# Editing a nanobody against ribosome-binding factor A

The target was ribosome-binding factor A from a Gammaproteobacteria bacterium.

Target sequence: MSREYPRKLRVAAELQRVANELLAHDINDPRLAGVRISAVELSGDLSIARLYFNTLDPDDDPEPIETAFERASGFFRSRLGRAVQLRRVPELSFIQDLGPRRGFELTHLIDELVEDEQSAEDEDRAEEQ

Starting nanobody, numbered sequentially along the chain: QVQLVESGGGSVQAGGSLRLSCAASGRTSSIAYIAWFRQAPGKERENVAVINWANGTTYYAESVKGRFTISRDNAKNTVYLQMNSLKPEDTAVYYCAARTSIGQDIRLPSNYRYWGQGTQVTVSS

All structures here were modeled, so every effect on binding is a prediction rather than a measurement.

## 1. S29V

S29V, in the binder's CDR1, was predicted to be harmful, and the starting design remained the baseline. The serine had made a backbone hydrogen bond to S93 on a target strand, whereas the valine mutant could not be placed reliably. Valine keeps the same backbone groups, but it branches at the beta carbon, which may have disfavored the loop shape needed for that bond.

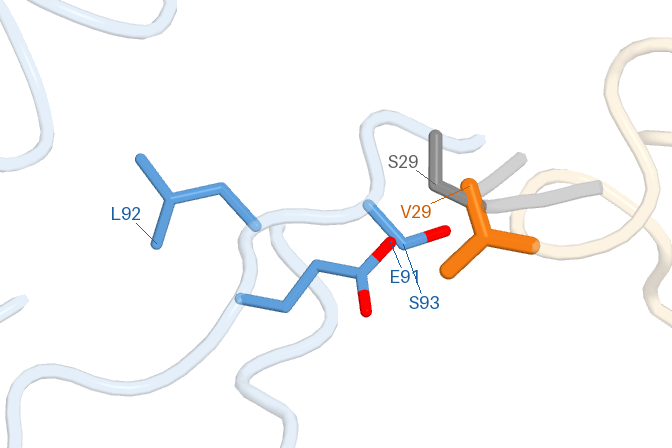
S29V near target E91, L92 and S93, with the old side chain in gray, the new one in orange and target residues in blue. In every panel, a dashed line is a polar contact in that particular model; the text goes by what most predictions agree on, which may be fewer bonds.

## 2. N55Y

The CDR2 edit N55Y was predicted to be very harmful and was dropped. The asparagine had no consistent contact with the target, yet tyrosine left the complex without a dependable pose. No lost contact explains this, though the ring may have crowded the interface or distorted the loop.

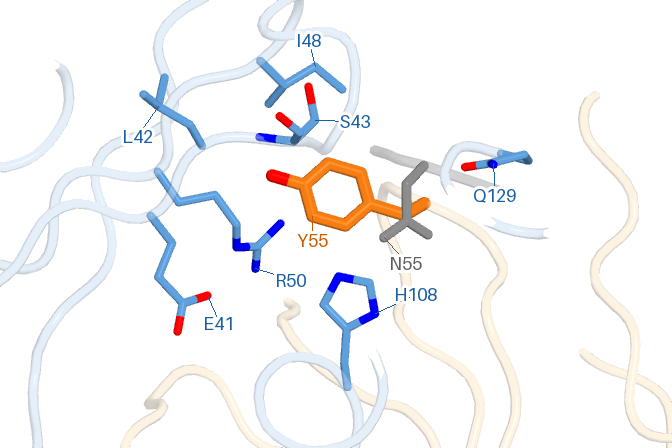
N55Y with target E41, L42, S43, I48 and R50.

## 3. A54F

A54F, also in CDR2, was predicted to be helpful and became the baseline. Alanine had reached only target R50. Phenylalanine kept that contact and spread across target E41, L42, S43 and I48, a patch formed mostly by strand residues. The pose shifted, and binder I31 gained a backbone hydrogen bond to target R50. A flat ring probably suited this surface because it could cover both the hydrophobic residues and the aliphatic stems of the charged ones.

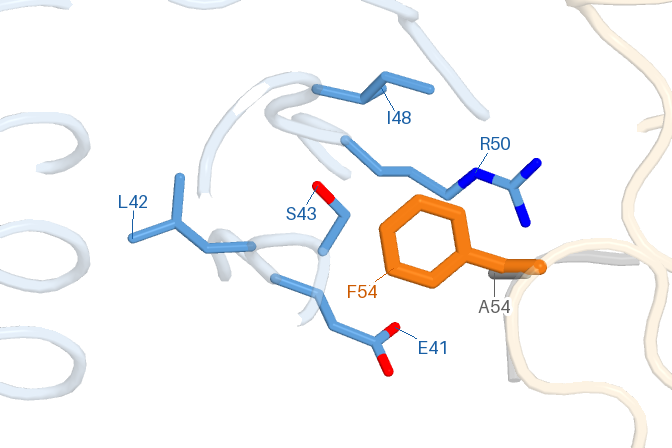
A54F with target E41, L42, S43, I48 and R50.

## 4. S29N + I102T

Together, S29N in CDR1 and I102T in CDR3 were predicted to be harmless but no improvement, so neither was kept. Binder S29 had only grazed target R50, S93 and I95 in this baseline; in the shifted pose, asparagine made a backbone hydrogen bond to S93. Threonine at 102 did what isoleucine had done, resting against target Y52 and D97 and pairing its backbone with Q96 and L98. Their shared beta-branched shape may have preserved that arrangement, although the two edits could have offset each other.

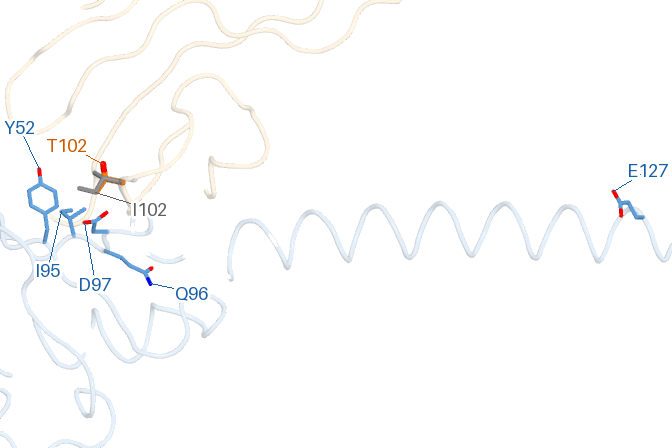
I102T with target Y52, I95, Q96 and D97.

## 5. F54I

Replacing the CDR2 ring through F54I was predicted to be severely harmful, and phenylalanine stayed. The contacts with target E41, L42, S43, I48 and R50 gave way to an uncertain pose. Hydrophobicity alone was apparently insufficient. Isoleucine lacks a flat face and carries its bulk close to the backbone, where it may have fitted poorly.

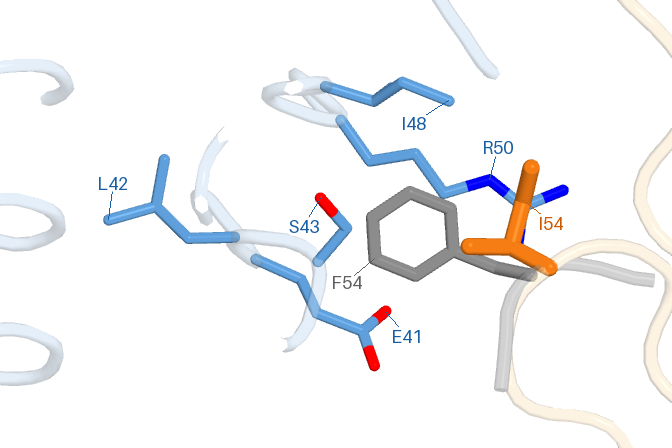
F54I with target E41, L42, S43, I48 and R50.

## 6. R113G

R113G, in CDR3, was predicted to be strongly harmful and was set aside. The arginine had formed salt bridges with target D61 and E63 and leaned against P62, at the start of an acidic helix. With glycine, no convincing binding mode emerged. Losing a long, positive side chain beside those carboxylates was the likely cause, though added backbone flexibility could have contributed.

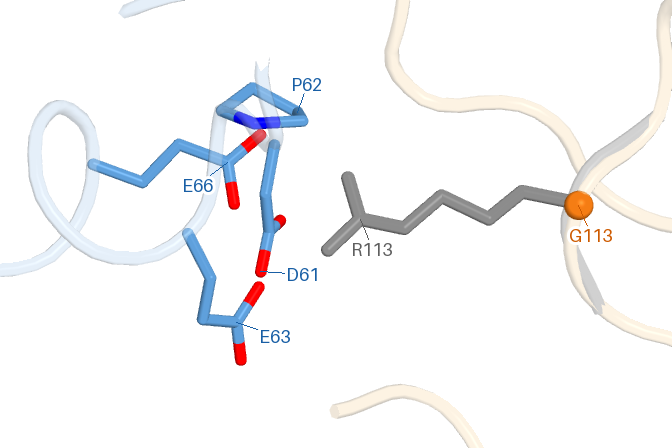
R113G overlaid on the baseline pose, with target D61, P62, E63 and E66.

## 7. S101D

The baseline was also retained over S101D, a CDR3 edit predicted to be harmful. Aspartate touched target Q96 and L98 just as serine had, but the pose moved. Binder T100 gained a main-chain hydrogen bond with target Q96, while binder I102 lost its main-chain bond with target L98 and binder Q104 lost contact with that leucine. A carboxylate may have been unwelcome between a hydrophobic residue and the neighboring target D97, unsettling the backbone pairing.

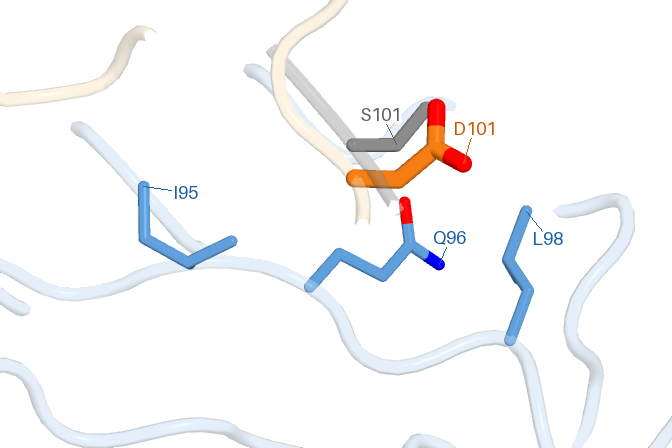
S101D with target I95, Q96 and L98.

## 8. F54T + I102M

The combination F54T + I102M was predicted to be highly harmful and went no further. Threonine removed the CDR2 ring from the patch around target I48 and R50. Methionine put a longer, unbranched chain where isoleucine had met target Y52 and D97. The mutant had no trustworthy pose, and with both sites altered, the damage could not be assigned to either.

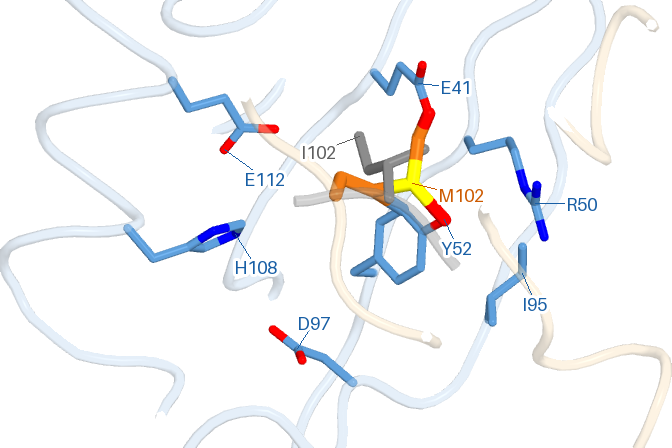
I102M with target R50, Y52, I95 and D97.

## 9. I102L

On its own, I102L was predicted to be very harmful, so isoleucine remained in CDR3. It had lain against target Y52 and D97 while its backbone bonded to Q96 and L98; the leucine mutant could not be docked with any certainty. These side chains are isomers, which pointed to shape as the problem. Beta branching favors an extended backbone, and moving the branch outward may have weakened the strand-like pairing or crowded target Y52.

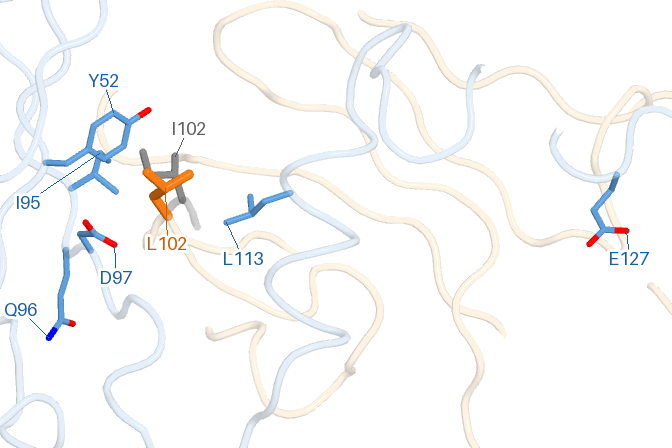
I102L with target Y52, I95, Q96 and D97.

## 10. Y33S + I102L

Pairing Y33S in CDR1 with I102L was predicted to be severely harmful, and both were discarded. Binder Y33 had merely brushed Q129, the target's last residue, while I102 had held the contacts around target Y52 and Q96. The pose was again unresolved. Since leucine alone had caused a comparable setback, this showed only that serine at 33 did not rescue it.

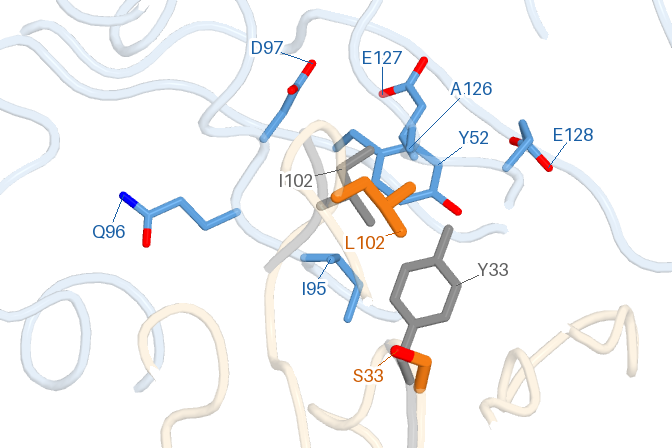
Y33S + I102L overlaid on the baseline pose, with target Y52, I95, Q96, D97 and A126 to E128.

## 11. S30L

S30L, in CDR1, was predicted to be helpful and joined A54F in the baseline. Serine had made only glancing contact with target F94 and I95, whereas leucine settled against E66 on the target helix. As the pose adjusted, salt bridges were lost between binder R27 and target E66 and between binder R113 and target D61. Burying leucine against the glutamate's aliphatic stem may have outweighed those losses, since exposed ion pairs often contribute little.

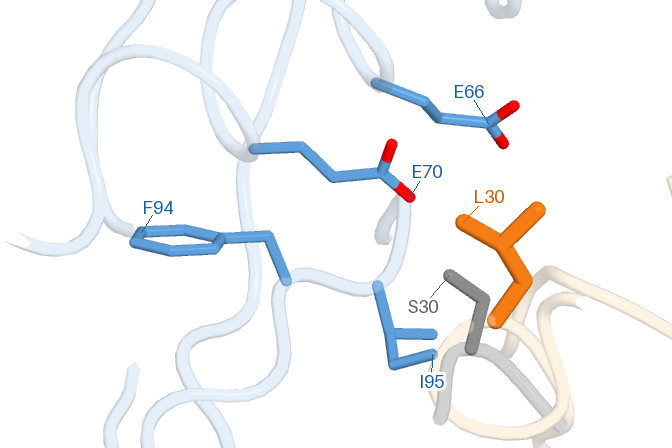
S30L with target E66, E70, F94 and I95.

## 12. R99L + I102V

Two CDR3 edits, R99L + I102V, were predicted to be helpful as a pair, and both were carried forward. Neither arginine nor leucine at 99 touched the target consistently. Valine at 102 retained the contacts with target Y52 and D97 and the main-chain bonds to Q96 and L98, consistent with a preference for beta branching. The pose shifted, but the contacts did not explain the gain, and neither edit could be credited separately.

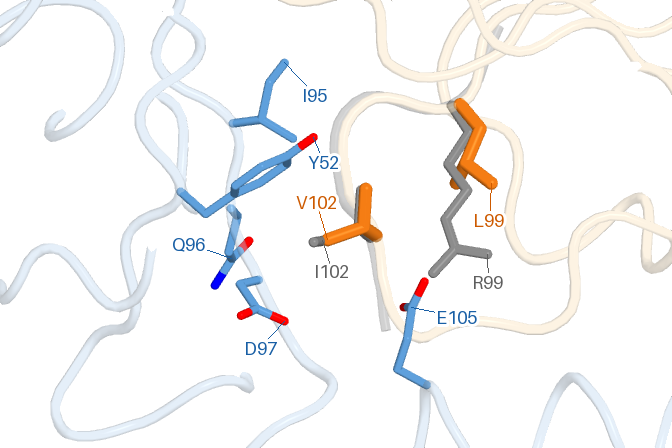
R99L + I102V with target Y52, I95, Q96, D97 and E105.

## 13. F54Y

Adding a hydroxyl to the CDR2 ring with F54Y was predicted to be harmful, leaving the baseline as it was. Tyrosine still covered target E41, L42, S43 and R50, and it gained hydrogen bonds to the backbone of L42 and S43. However, the pose moved, the contact with target I48 disappeared, and binder I31 lost its backbone bond to target R50. Satisfying the hydroxyl may have drawn the ring out of its better seat.

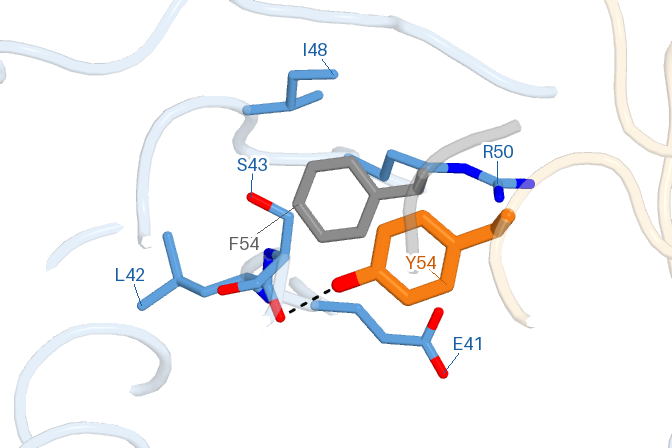
F54Y with target E41, L42, S43, I48 and R50.

## 14. Y33H

Y33H was predicted to be harmless, with essentially no change in binding, and was not adopted. Neither ring at this CDR1 position engaged the target persistently. Although the pose shifted, there was little direct interaction to gain or lose.

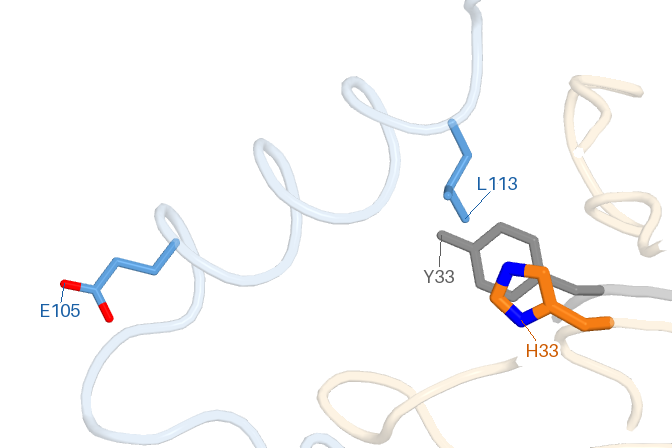
Y33H with target E105 and L113.

## 15. N52F + R107H

N52F in CDR2 and R107H in CDR3 were jointly predicted to be strongly harmful, and neither was retained. Binder N52 had only skimmed target R50, while binder R107 had lain against D116 on a target helix and formed a salt bridge with it. The mutant lacked a credible pose. Histidine, shorter and mostly neutral, would be a poor partner for that aspartate, and phenylalanine might have crowded target R50. Either could have been responsible.

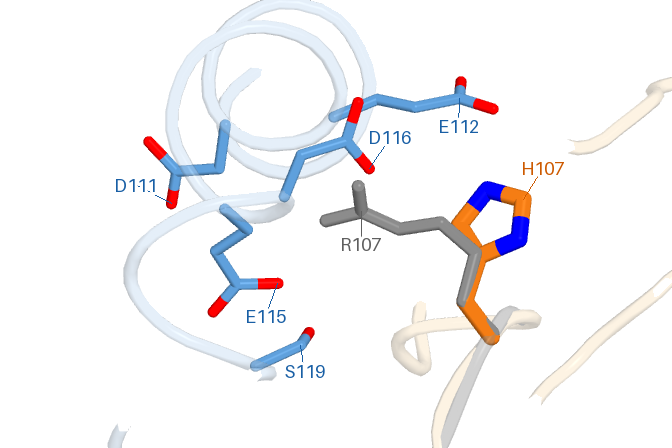
R107H overlaid on the baseline pose, with target D111, E112, E115, D116 and S119.

## 16. S29W

For S29W in CDR1, the predicted effect was harmless but neutral, and serine stayed. Tryptophan kept the serine's contact and backbone hydrogen bond with target S93, and in a shifted pose it also reached target E66, E70 and F94. That extra surface brought no clear benefit. Tolerance of so large a ring suggested that valine's earlier difficulty had come from branching rather than size, although the baselines differed.

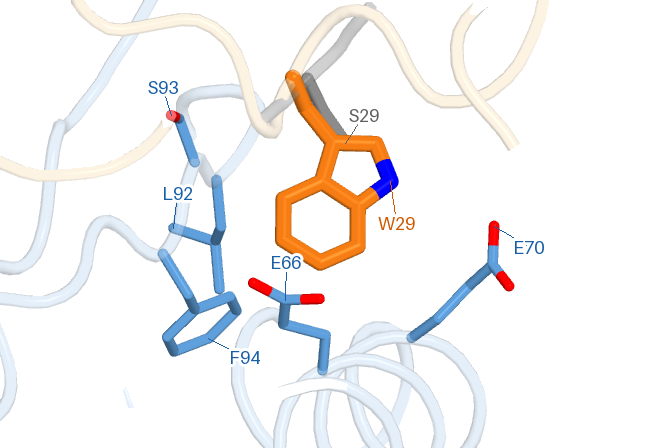
S29W with target E66, E70, L92, S93 and F94.

## What the predictions favor

The best design was the mutant from section 12, carrying S30L + A54F + R99L + I102V. It had a confidently modeled interface and was predicted to bind far better than the start.

Final sequence: QVQLVESGGGSVQAGGSLRLSCAASGRTSLIAYIAWFRQAPGKERENVAVINWFNGTTYYAESVKGRFTISRDNAKNTVYLQMNSLKPEDTAVYYCAALTSVGQDIRLPSNYRYWGQGTQVTVSS

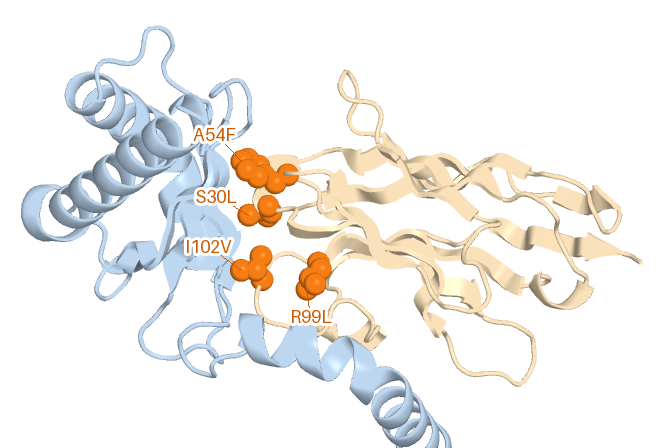
The whole final complex, with the target in pale blue, the binder in pale orange and the side chains that differ from the start as orange spheres.

The predictions favored phenylalanine at binder position 54, spanning target E41, L42, S43, I48 and R50. Alanine and tyrosine did less well there, and isoleucine did much worse. In CDR3, they favored a beta-branched residue at 102, valine in the best design, lying against target Y52 and D97 with its backbone paired to Q96 and L98. Leucine at 102 and aspartate at 101 were choices to avoid.

In CDR1, the models favored leucine at 30 against target E66, alongside backbone bonds from binder 29 to target S93 and from binder 31 to target R50. Serine sufficed at 29, where valine was unfavorable, and tyrosine at 55 in CDR2 was also best avoided.

The target's acidic helices appeared to call for long, positive side chains. In the final model, binder R27 paired with target E70, binder R113 with target E66, and binder R107 with target D116, although only R113 was tested alone. Across these sites, the predictions favored shapes that fitted the surface and preserved the backbone pairing over extra bulk or extra hydrogen bonds.